# Designing a minibinder for an L,D-transpeptidase

The target is an L,D-transpeptidase from Cyanobacteriota.

Target sequence: MDAPSPLKRCLMVLCFGAAGLLAAGAWQDQVSDRWRFEEPFARTRLVRLATVITQAPDTLMTANTRVVISLSRRRLILYQNDEVQGEFSVAIGQDDWETPAGEFVVRDMRTDPVWQHPITKEAIGPGPSNPLGSRWIGFLVEGQYHIGIHGTNQETLIGEAVSHGCVRMLEADINTLYSHVKVGTPIKVVP

Starting binder: QYLYYDFPDDKDALLFVGLQYERYKKLGLKMKPYSEKTREKVKYYYEKETGKPLDPEGFKKPLPF

The two are predicted to dock like this:
């Protein structure tokens, strides 16, 4: 009986490495240099502007973010710069379809995803009949099993262990989370 | 192509497990174990929807290698 495949274990190790590389960025030195040359008020504005300039606009909200999902608490915690940026209720996998614990990264992301029924192959576009809601953040694929964080068309179920492995969020919450993550963002799932 | 392993209806999830068991058995692939309660439900919905028998003990353990 094998543990998770060597490839999956290597991907988990790379997730740790990727998080370390993001933390090692040198943008802090850039901000410090710009802060030195103006009055206190002007330096404060220049530091904020320099921070925005040295971090591309599409990385401003994604800079130094990571996600922790607590299965026992049924909560998702978004960290930025090691401080809690948000905390959200989630639905998780039910018995026999437990959401996998472990360390992952965001692998793919989609806005307004099309859901394909795994049995009938019917494609359901965005809208009230789509069980994924408006956003998809995938972090595990093994064979035909796609596990991710997604929205929902059944918001009354948030907080329950009712899914078949995925982590479901309120639509407002997944939209907030989506803007703070990117491919490679660490995701840690704990019991 | 994307297959999301999250169903709006538990009945479809149970049917999917039965269909995947038959496929994995033919391919010699591992399938995760399921509780006895779930295996009995899988057998019921698989047989109801397909008309074919399913051995619920066949996915109590991963298939041999």
């Amino acid at each position: 009986m094998d543990a998770p495949s060597p490839l999956k274990r290597c991907l988990m190790v790379l997730c740790f490495g990727a998080a370390g590389l993001l933390a090692a960025g040198a943008w802090q030195d850039q901000v410090s240099d710009r802060w030195r040359f103006e009055e206190p008020f002007a330096r404060t504005r220049l530091v904020r502007l320099a921070t925005v300039i040295t971090q591309a606009p599409d990385t401003l909200m994604t800079a130094n973010t990571r996600v922790v999902i607590s299965l026992s608490r049924r909560r998702l915690i978004l960290y930025q710069n090691d401080e809690v940026q948000g905390e959200f209720s989630v639905a998780i996998g039910q018995d026999d379809w437990e959401t996998p614990a472990g360390e992952f990264v965001v692998r793919d992301m989609r806005t307004d995803p099309v859901w394909q029924h795994p049995i009938t192959k019917e494609a359901i576009g965005p809208g009230p009949s789509n069980p994924l809601g408006s956003r998809w953040i995938g972090f595990l694929v093994e064979g035909q099993y796609h596990i991710g964080i997604h929205g929902t068309n059944q918001e009354t179920l948030i907080g329950e262990a009712v899914s078949h492995g995925c982590v479901r969020m309120l639509e407002a919450d997944i939209n907030t989370l989506y803007s703070h993550v990117k491919v490679g963002t660490p995701i840690k799932v704990v019991p | 192509q994307y297959l999301y392993y999250d169903f709006p209806d538990d009945k479809d999830a149970l049917l999917f497990v039965g269909l995947q068991y038959e496929r994995y058995k033919k391919l010699g692939l591992k399938m995760k174990p399921y509780s006895e309660k779930t295996r009995e439900k899988v057998k019921y919905y698989y047989e109801k929807e397909t008309g074919k028998p399913l051995d619920p003990e066949g996915f109590k353990k991963p298939l041999p290698f």

All structures and binding outcomes here are computed predictions, and none has been measured.

1. In the binder, loop residue Leu3 grazes the target's Gln116 and His146, while Asp10 in helix 1 hydrogen-bonds to its Gln94 and His164. Is L3V/D10R likely to gain or lose affinity? Result: Likely to lose it, so the starting design stays. Val3 makes only glancing contact. Arg10 keeps the bond to target Gln94 and leans on Trp97, but drops the bond to His164. That loss may matter, though neither substitution is tested alone.

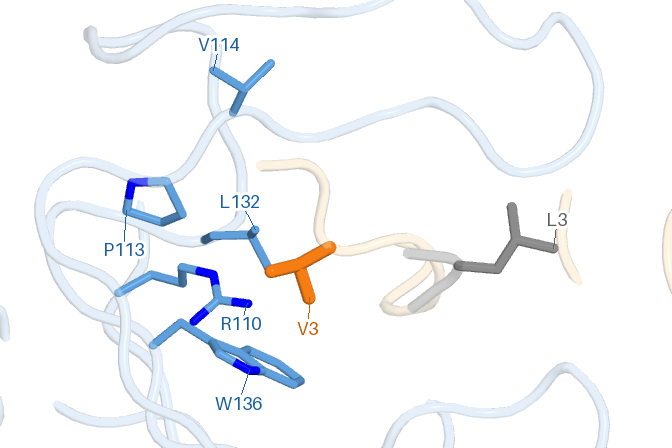
L3V near target Val114, Leu132 and Trp136, with the old binder overlaid on the new pose; close-ups show old side chains gray, new ones orange and target residues blue. These views use one predicted model apiece and draw its polar contacts as dashes; only those that persist from model to model count as bonds in the text.

2. Binder Leu19 in helix 1 rests against target Ile119, while the binder's loop residues Lys30 and Phe65 have no lasting contact. Does L19M/K30Y/F65Y reduce how well the binder holds on? Result: Yes, the predicted hold is reduced, and the variant is dropped. Met19 still meets target Ile119 and neither tyrosine engages the target, so the contacts do not explain the decline.

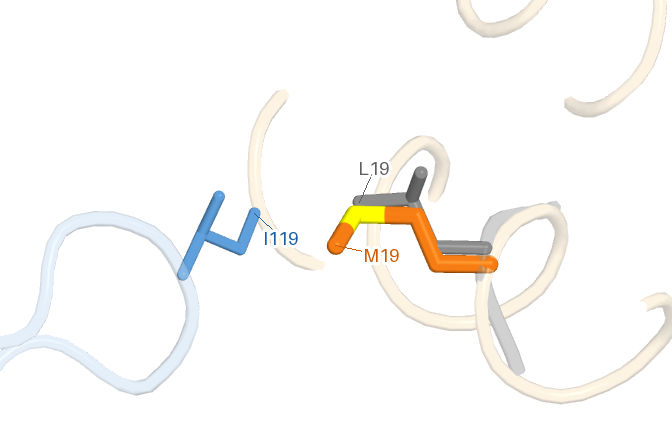
L19M beside target Ile119.

3. The binder's loop residue Pro8 lies against target Trp115. In helix 1, Leu19 touches target Ile119 and Gln20 hydrogen-bonds to target Gln144. Is P8Y/L19M/Q20S bad news for binding? Result: Yes, the prediction is very bad news, and the variant is discarded. No reliable bound arrangement emerges. Trading a rigid proline for a bulky tyrosine could disturb the loop, but the other substitutions may contribute.

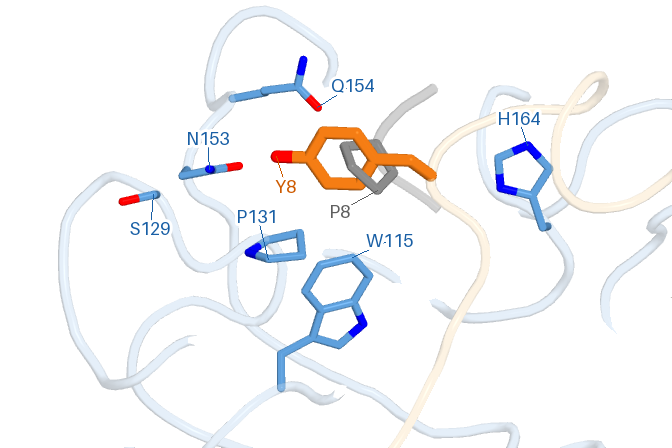
P8Y overlaid on the earlier pose, near target Trp115, Pro131 and His164.

4. Binder Phe7 sits against target Pro118 and His164, with a backbone hydrogen bond to the latter. In another binder loop, Ser35 bonds to target Asp96 through both backbone and side chain. What happens to binding in F7D/S35A? Result: It likely falls sharply, so neither change is kept. The binder cannot be placed with confidence. Aspartate puts a charge where a nonpolar ring sat and alanine lacks serine's hydroxyl, so either could be responsible.

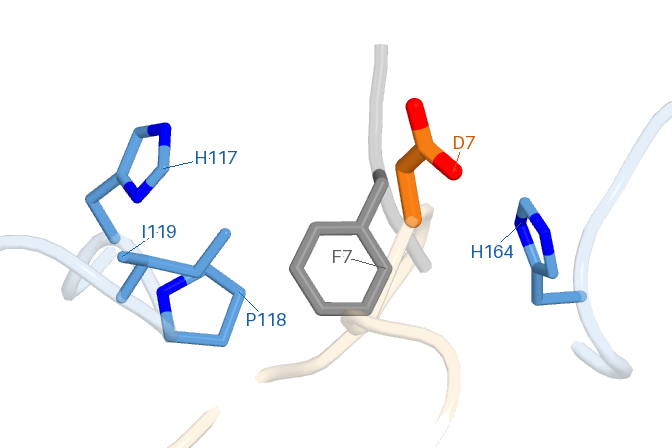
F7D with target His117, Pro118, Ile119 and His164.

5. Binder Arg23 in helix 1 just brushes target Gln144, and Ser35 holds target Asp96. Would R23G/S35P gain or lose affinity? Result: It is likely to lose a great deal and is set aside. The model finds no dependable placement. Proline has neither a hydroxyl nor a backbone NH to offer target Asp96, and glycine tends to loosen helices; both are plausible causes.

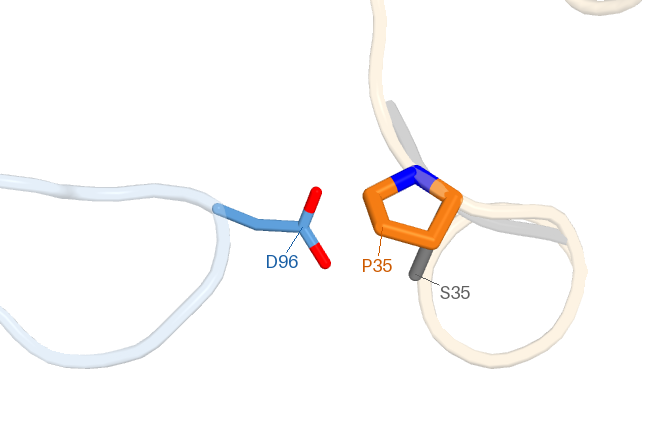
S35P overlaid on the earlier pose, beside target Asp96.

6. The binder's loop residue Asp6 hydrogen-bonds to target His150, touches Cys166 and forms a salt bridge with Arg168. Binder Tyr24 in helix 1 skims target Tyr145. Does D6R/Y24T weaken the hold? Result: Yes, the modelled hold is weaker, and the starting design remains. The binder shifts, and Thr24 has no stable contact. Arg6 meets target Trp115, Pro131 and Leu132, but brings a positive charge close to Arg168, which probably causes repulsion.

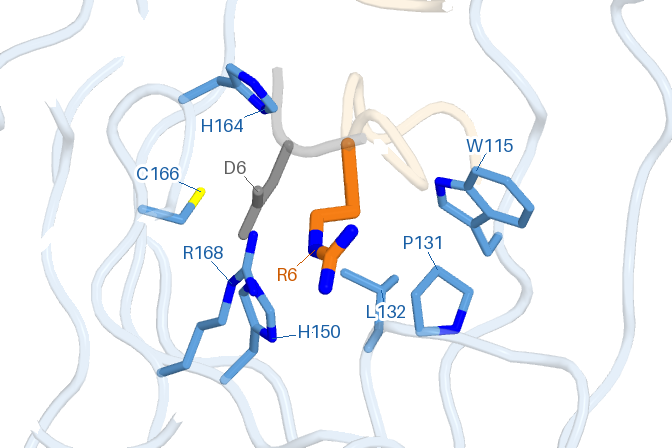
D6R among target Trp115, His150, Cys166 and Arg168.

7. Binder Asp6 pairs with target Arg168, and Phe7 contacts target Pro118 and His164. Binder Thr38 in helix 2 hydrogen-bonds to target Asp96 and touches Trp97. Is D6L/F7I/T38R bad news for binding? Result: Yes, it is predicted to be far worse and is not kept. No trustworthy complex appears. With separate parts of the interface altered together, the cause is unclear.

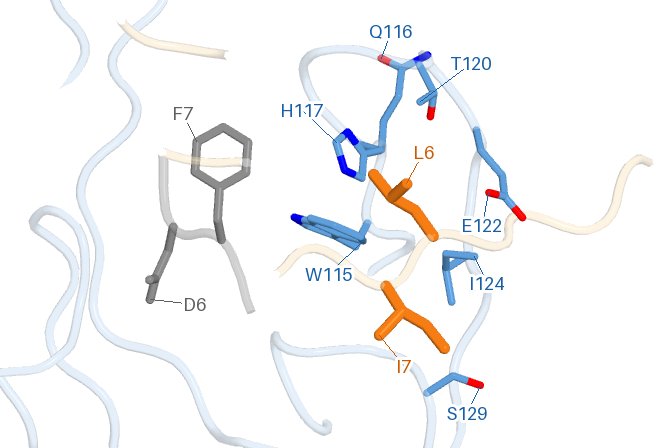
D6L and F7I overlaid on the earlier pose, near target Trp115, Gln116 and His117.

8. Binder Ala13 in helix 1 nestles against target Trp97 and His164. What happens to binding in A13T? Result: It likely drops steeply, so alanine stays. Thr13 keeps both neighbours and even adds a hydrogen bond to target His164. The contacts alone do not explain this, but a branched, polar side chain may crowd a snug site, and threonine suits helices less well than alanine.

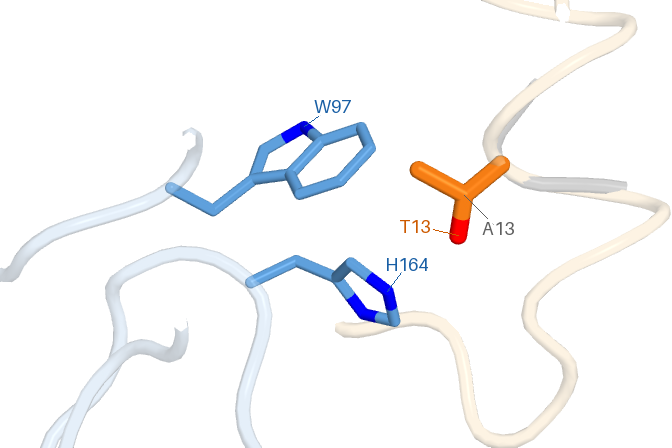
A13T with target Trp97 and His164, the old binder overlaid on the new pose.

9. The binder's loop residue Tyr4 lies against target Leu132 and Trp136, and Leu14 in helix 1 touches target Trp97. Is Y4I/L14Y likely to gain or lose affinity? Result: Likely to gain, and it becomes the best design so far. Ile4 contacts target Pro118, Gln144 and Tyr145 and forms backbone-to-backbone hydrogen bonds with Gln144 and His146. Tyr14 stays on target Trp97. Isoleucine favors the extended backbone needed for such pairing, and tyrosine offers a broad ring to a tryptophan, so either may help.

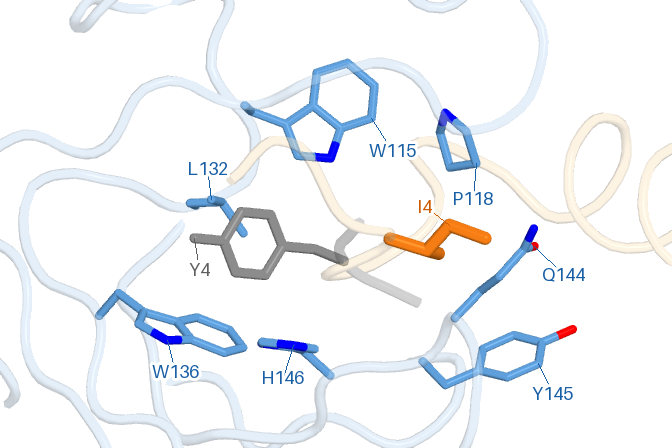
Y4I with target Pro118, Leu132, Trp136, Gln144, Tyr145 and His146.

10. In this new design, the binder's loop residue Tyr2 only grazes target Gln116. Does Y2I reduce the hold? Result: No, the predicted hold is about the same, and Tyr2 is retained. The binder shifts and Ile2 reaches target Arg110 and Trp136. Binder Phe7 gains a backbone bond to target His164, while binder Asp6 loses one to target Trp115. The gains and losses may simply cancel.

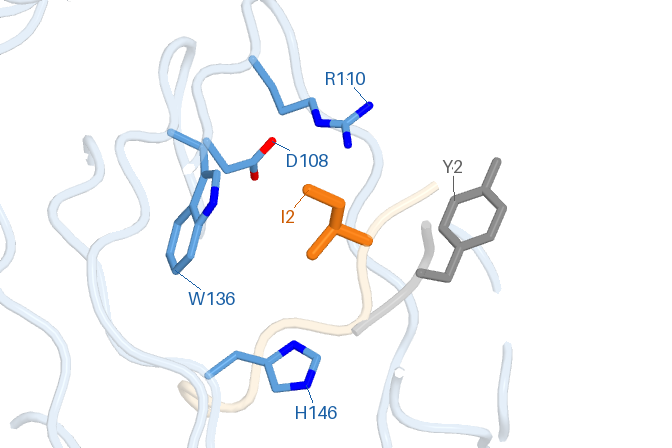
Y2I near target Arg110 and Trp136, the old binder overlaid on the new pose.

11. The binder's loop residue Pro33 makes faint contact with target Asp96. Is P33W bad news for binding? Result: Yes, the computed news is bad, and proline stays. Trp33 finds no lasting partner. As the binder shifts, its Lys32, Tyr34 and Ser35 each lose an interaction with target Asp96. The proline probably shapes the loop so its neighbours can bind.

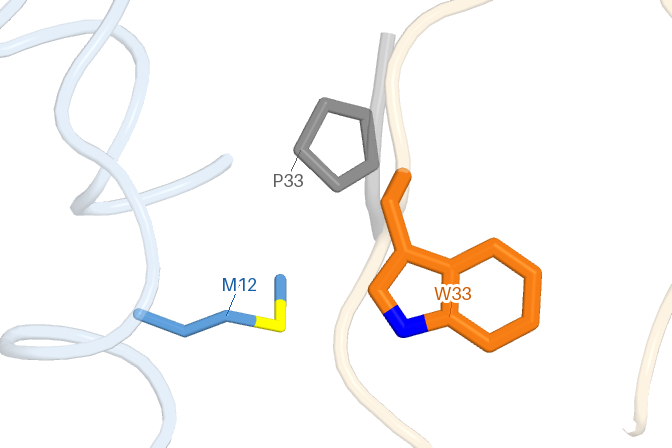
P33W with target Met12, the old binder overlaid on the new pose.

12. In the binder's loops, Tyr5 now touches target Leu132, Trp136 and His146, Asp6 bonds to target Trp115, His150, His164 and Arg168, and Tyr34 covers target Asp96 and Trp97. What happens to binding in Y5N/D6Q/Y34S? Result: It likely goes down, and the variant is dropped. In a shifted complex, Asn5 bonds to target Gln116, and Gln6 keeps His150 without the salt bridge. Ser34 scarcely reaches target Asp96, and binder Lys32 and Thr38 lose contacts there too. Losing the ring at 34 may loosen this patch, though that change is not isolated.

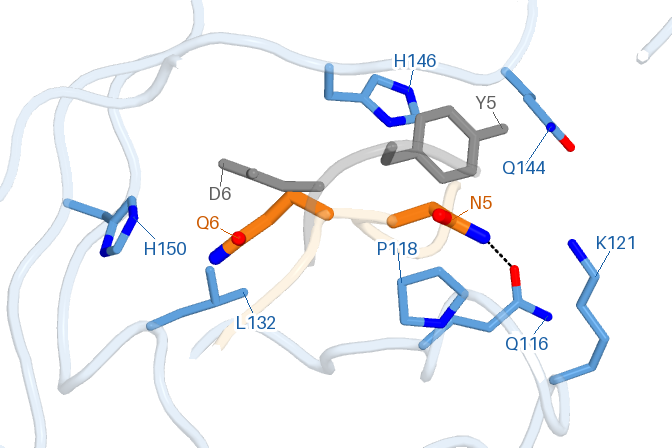
D6Q and Y5N near target Gln116, Pro118, Leu132 and His150, the old binder overlaid on the new pose.

13. The binder's loop residues Gln1 and Lys61 have no persistent contact, while Leu15 in helix 1 touches target Ile119. Would Q1R/L15E/K61V gain or lose affinity? Result: Likely neither, so the best design so far stands. The binder shifts, Arg1 brushes target Gln116, Glu15 still meets Ile119, and Val61 stays clear. These positions seem tolerant, although opposing effects could be hidden.

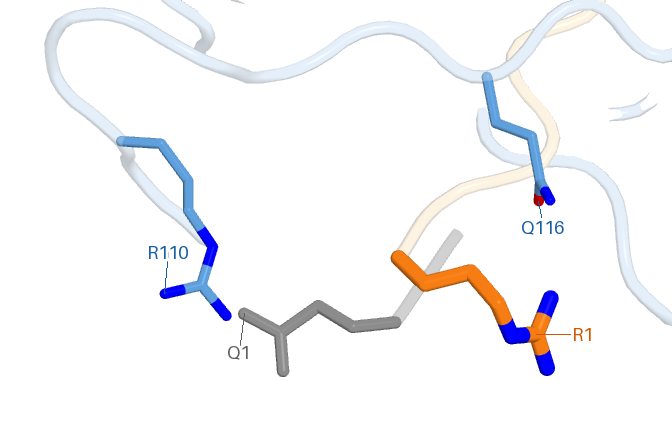
Q1R near target Arg110 and Gln116.

14. Binder Asp12 in helix 1 lies against target His117 and hydrogen-bonds to it. Does D12T reduce the hold? Result: No, the predicted hold becomes firmer, and Thr12 is carried forward. It contacts target Ile119 instead, and binder Tyr5 gains a backbone bond to target Trp115. An uncharged side chain with a methyl group probably suits this nonpolar patch better than a carboxylate.

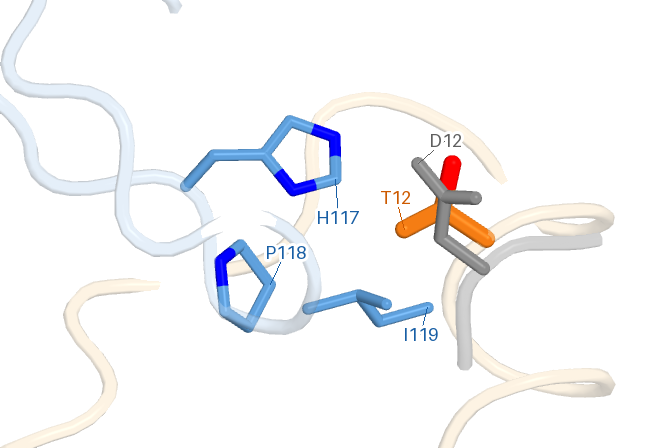
D12T with target His117, Pro118 and Ile119.

15. Binder Tyr5 contacts target Trp115, Leu132, Trp136 and His146. Binder Asp6 retains its bonds to target Trp115, His150 and Arg168, and binder Phe7 touches target Pro118, Tyr145 and His164. Is Y5D/D6I/F7M bad news for binding? Result: No, the prediction is good news, and this becomes the best design so far. The binder shifts, placing Asp5 against target Gln116 and Pro118, Ile6 against Pro131, Leu132 and His150, and Met7 against Pro118 and His164. Binder Tyr2 gains bonds to target Asp108 and Arg110. Nonpolar contact and the repositioned loop may outweigh the lost salt bridge, but the credit belongs to the combination.

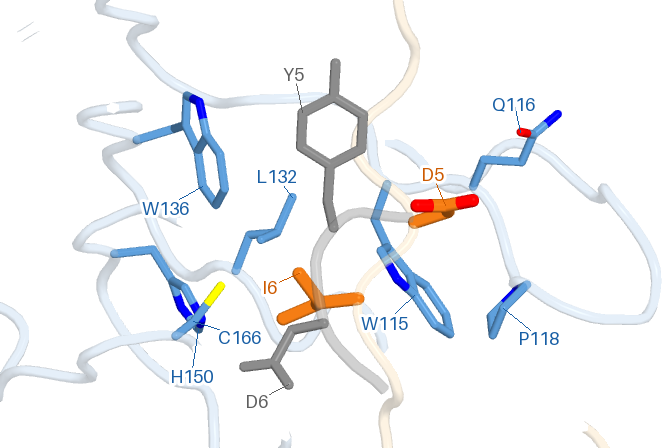
D6I and Y5D among target Trp115, Gln116, Pro118, Leu132 and His150.

16. Binder Pro8 now rests against target Trp115 and Pro118. What happens to binding in P8I? Result: It likely goes down, so proline stays. Ile8 touches target Trp115 and Pro131 and makes a backbone bond to Arg168, but binder Tyr2 loses its bonds to target Arg110 and Trp136. Proline's rigidity may keep the whole N-terminal segment aligned.

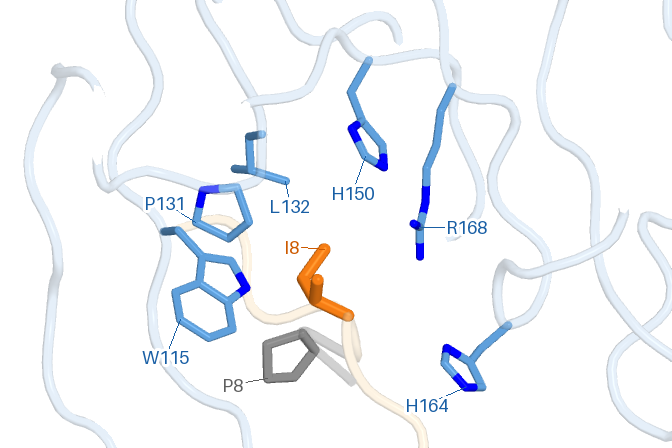
P8I near target Trp115, Pro131 and Arg168, the old binder overlaid on the new pose.

17. Binder Tyr34 still covers target Asp96 and Trp97. Is Y34L likely to gain or lose affinity? Result: Likely to lose it, and tyrosine is kept. Leu34 makes no stable contact and the binder shifts. Its Lys32 and Ser35 lose hydrogen bonds to target Asp96, and its Thr38 leaves target Trp97. As with serine here, the aromatic ring seems to be missed.

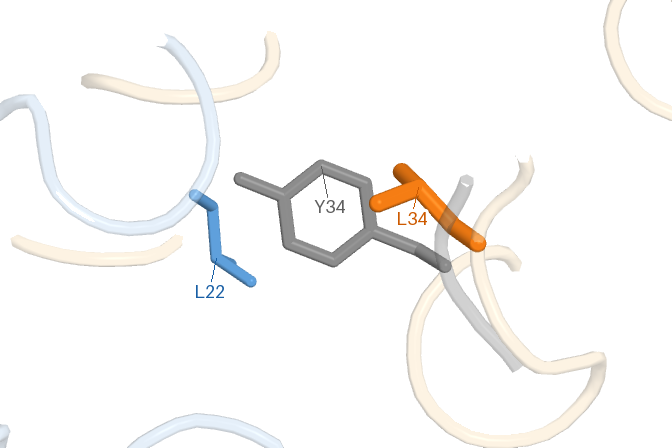
Y34L with target Leu22, the old binder overlaid on the new pose.

The best design overall is variant 15, which carries Y4I/Y5D/D6I/F7M/D12T/L14Y. It is predicted to bind far better than the starting design, with a confidently modelled interface.

Final binder: QYLIDIMPDDKTAYLFVGLQYERYKKLGLKMKPYSEKTREKVKYYYEKETGKPLDPEGFKKPLPF

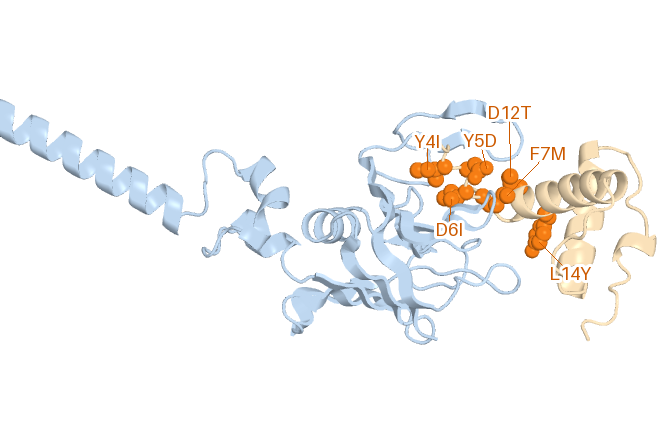
The final complex, with the target pale blue, the binder pale orange and side chains that differ from the start as orange spheres.

The predictions favor an N-terminal binder loop that lies along the target's strands. Binder Ile4 pairs its backbone with target Gln116 and contacts Leu132 and Trp136, while Tyr2 bonds to target Asp108, Arg110 and Trp136. Nonpolar Ile6 and Met7 do well together with Asp5, followed by a rigid Pro8. The salt bridge to target Arg168 is dispensable in that combination, but a positive charge at position 6 looks unfavorable.

In helix 1, the predictions favor Asp10 for target Gln94 and His164, a small alanine at 13, and Tyr14 against target Trp97. Around target Ile119, they favor threonine over aspartate at 12, alongside the binder's nonpolar Phe16 and Leu19.

At target Asp96 and Trp97, the favored binder keeps Pro33 for shape, an aromatic Tyr34, and hydrogen bonds from Lys32, Ser35 and Thr38. The predictions argue against enlarging Ala13, replacing the proline at 8 or 33, or removing the ring at 34, even when the substitution brings a new contact.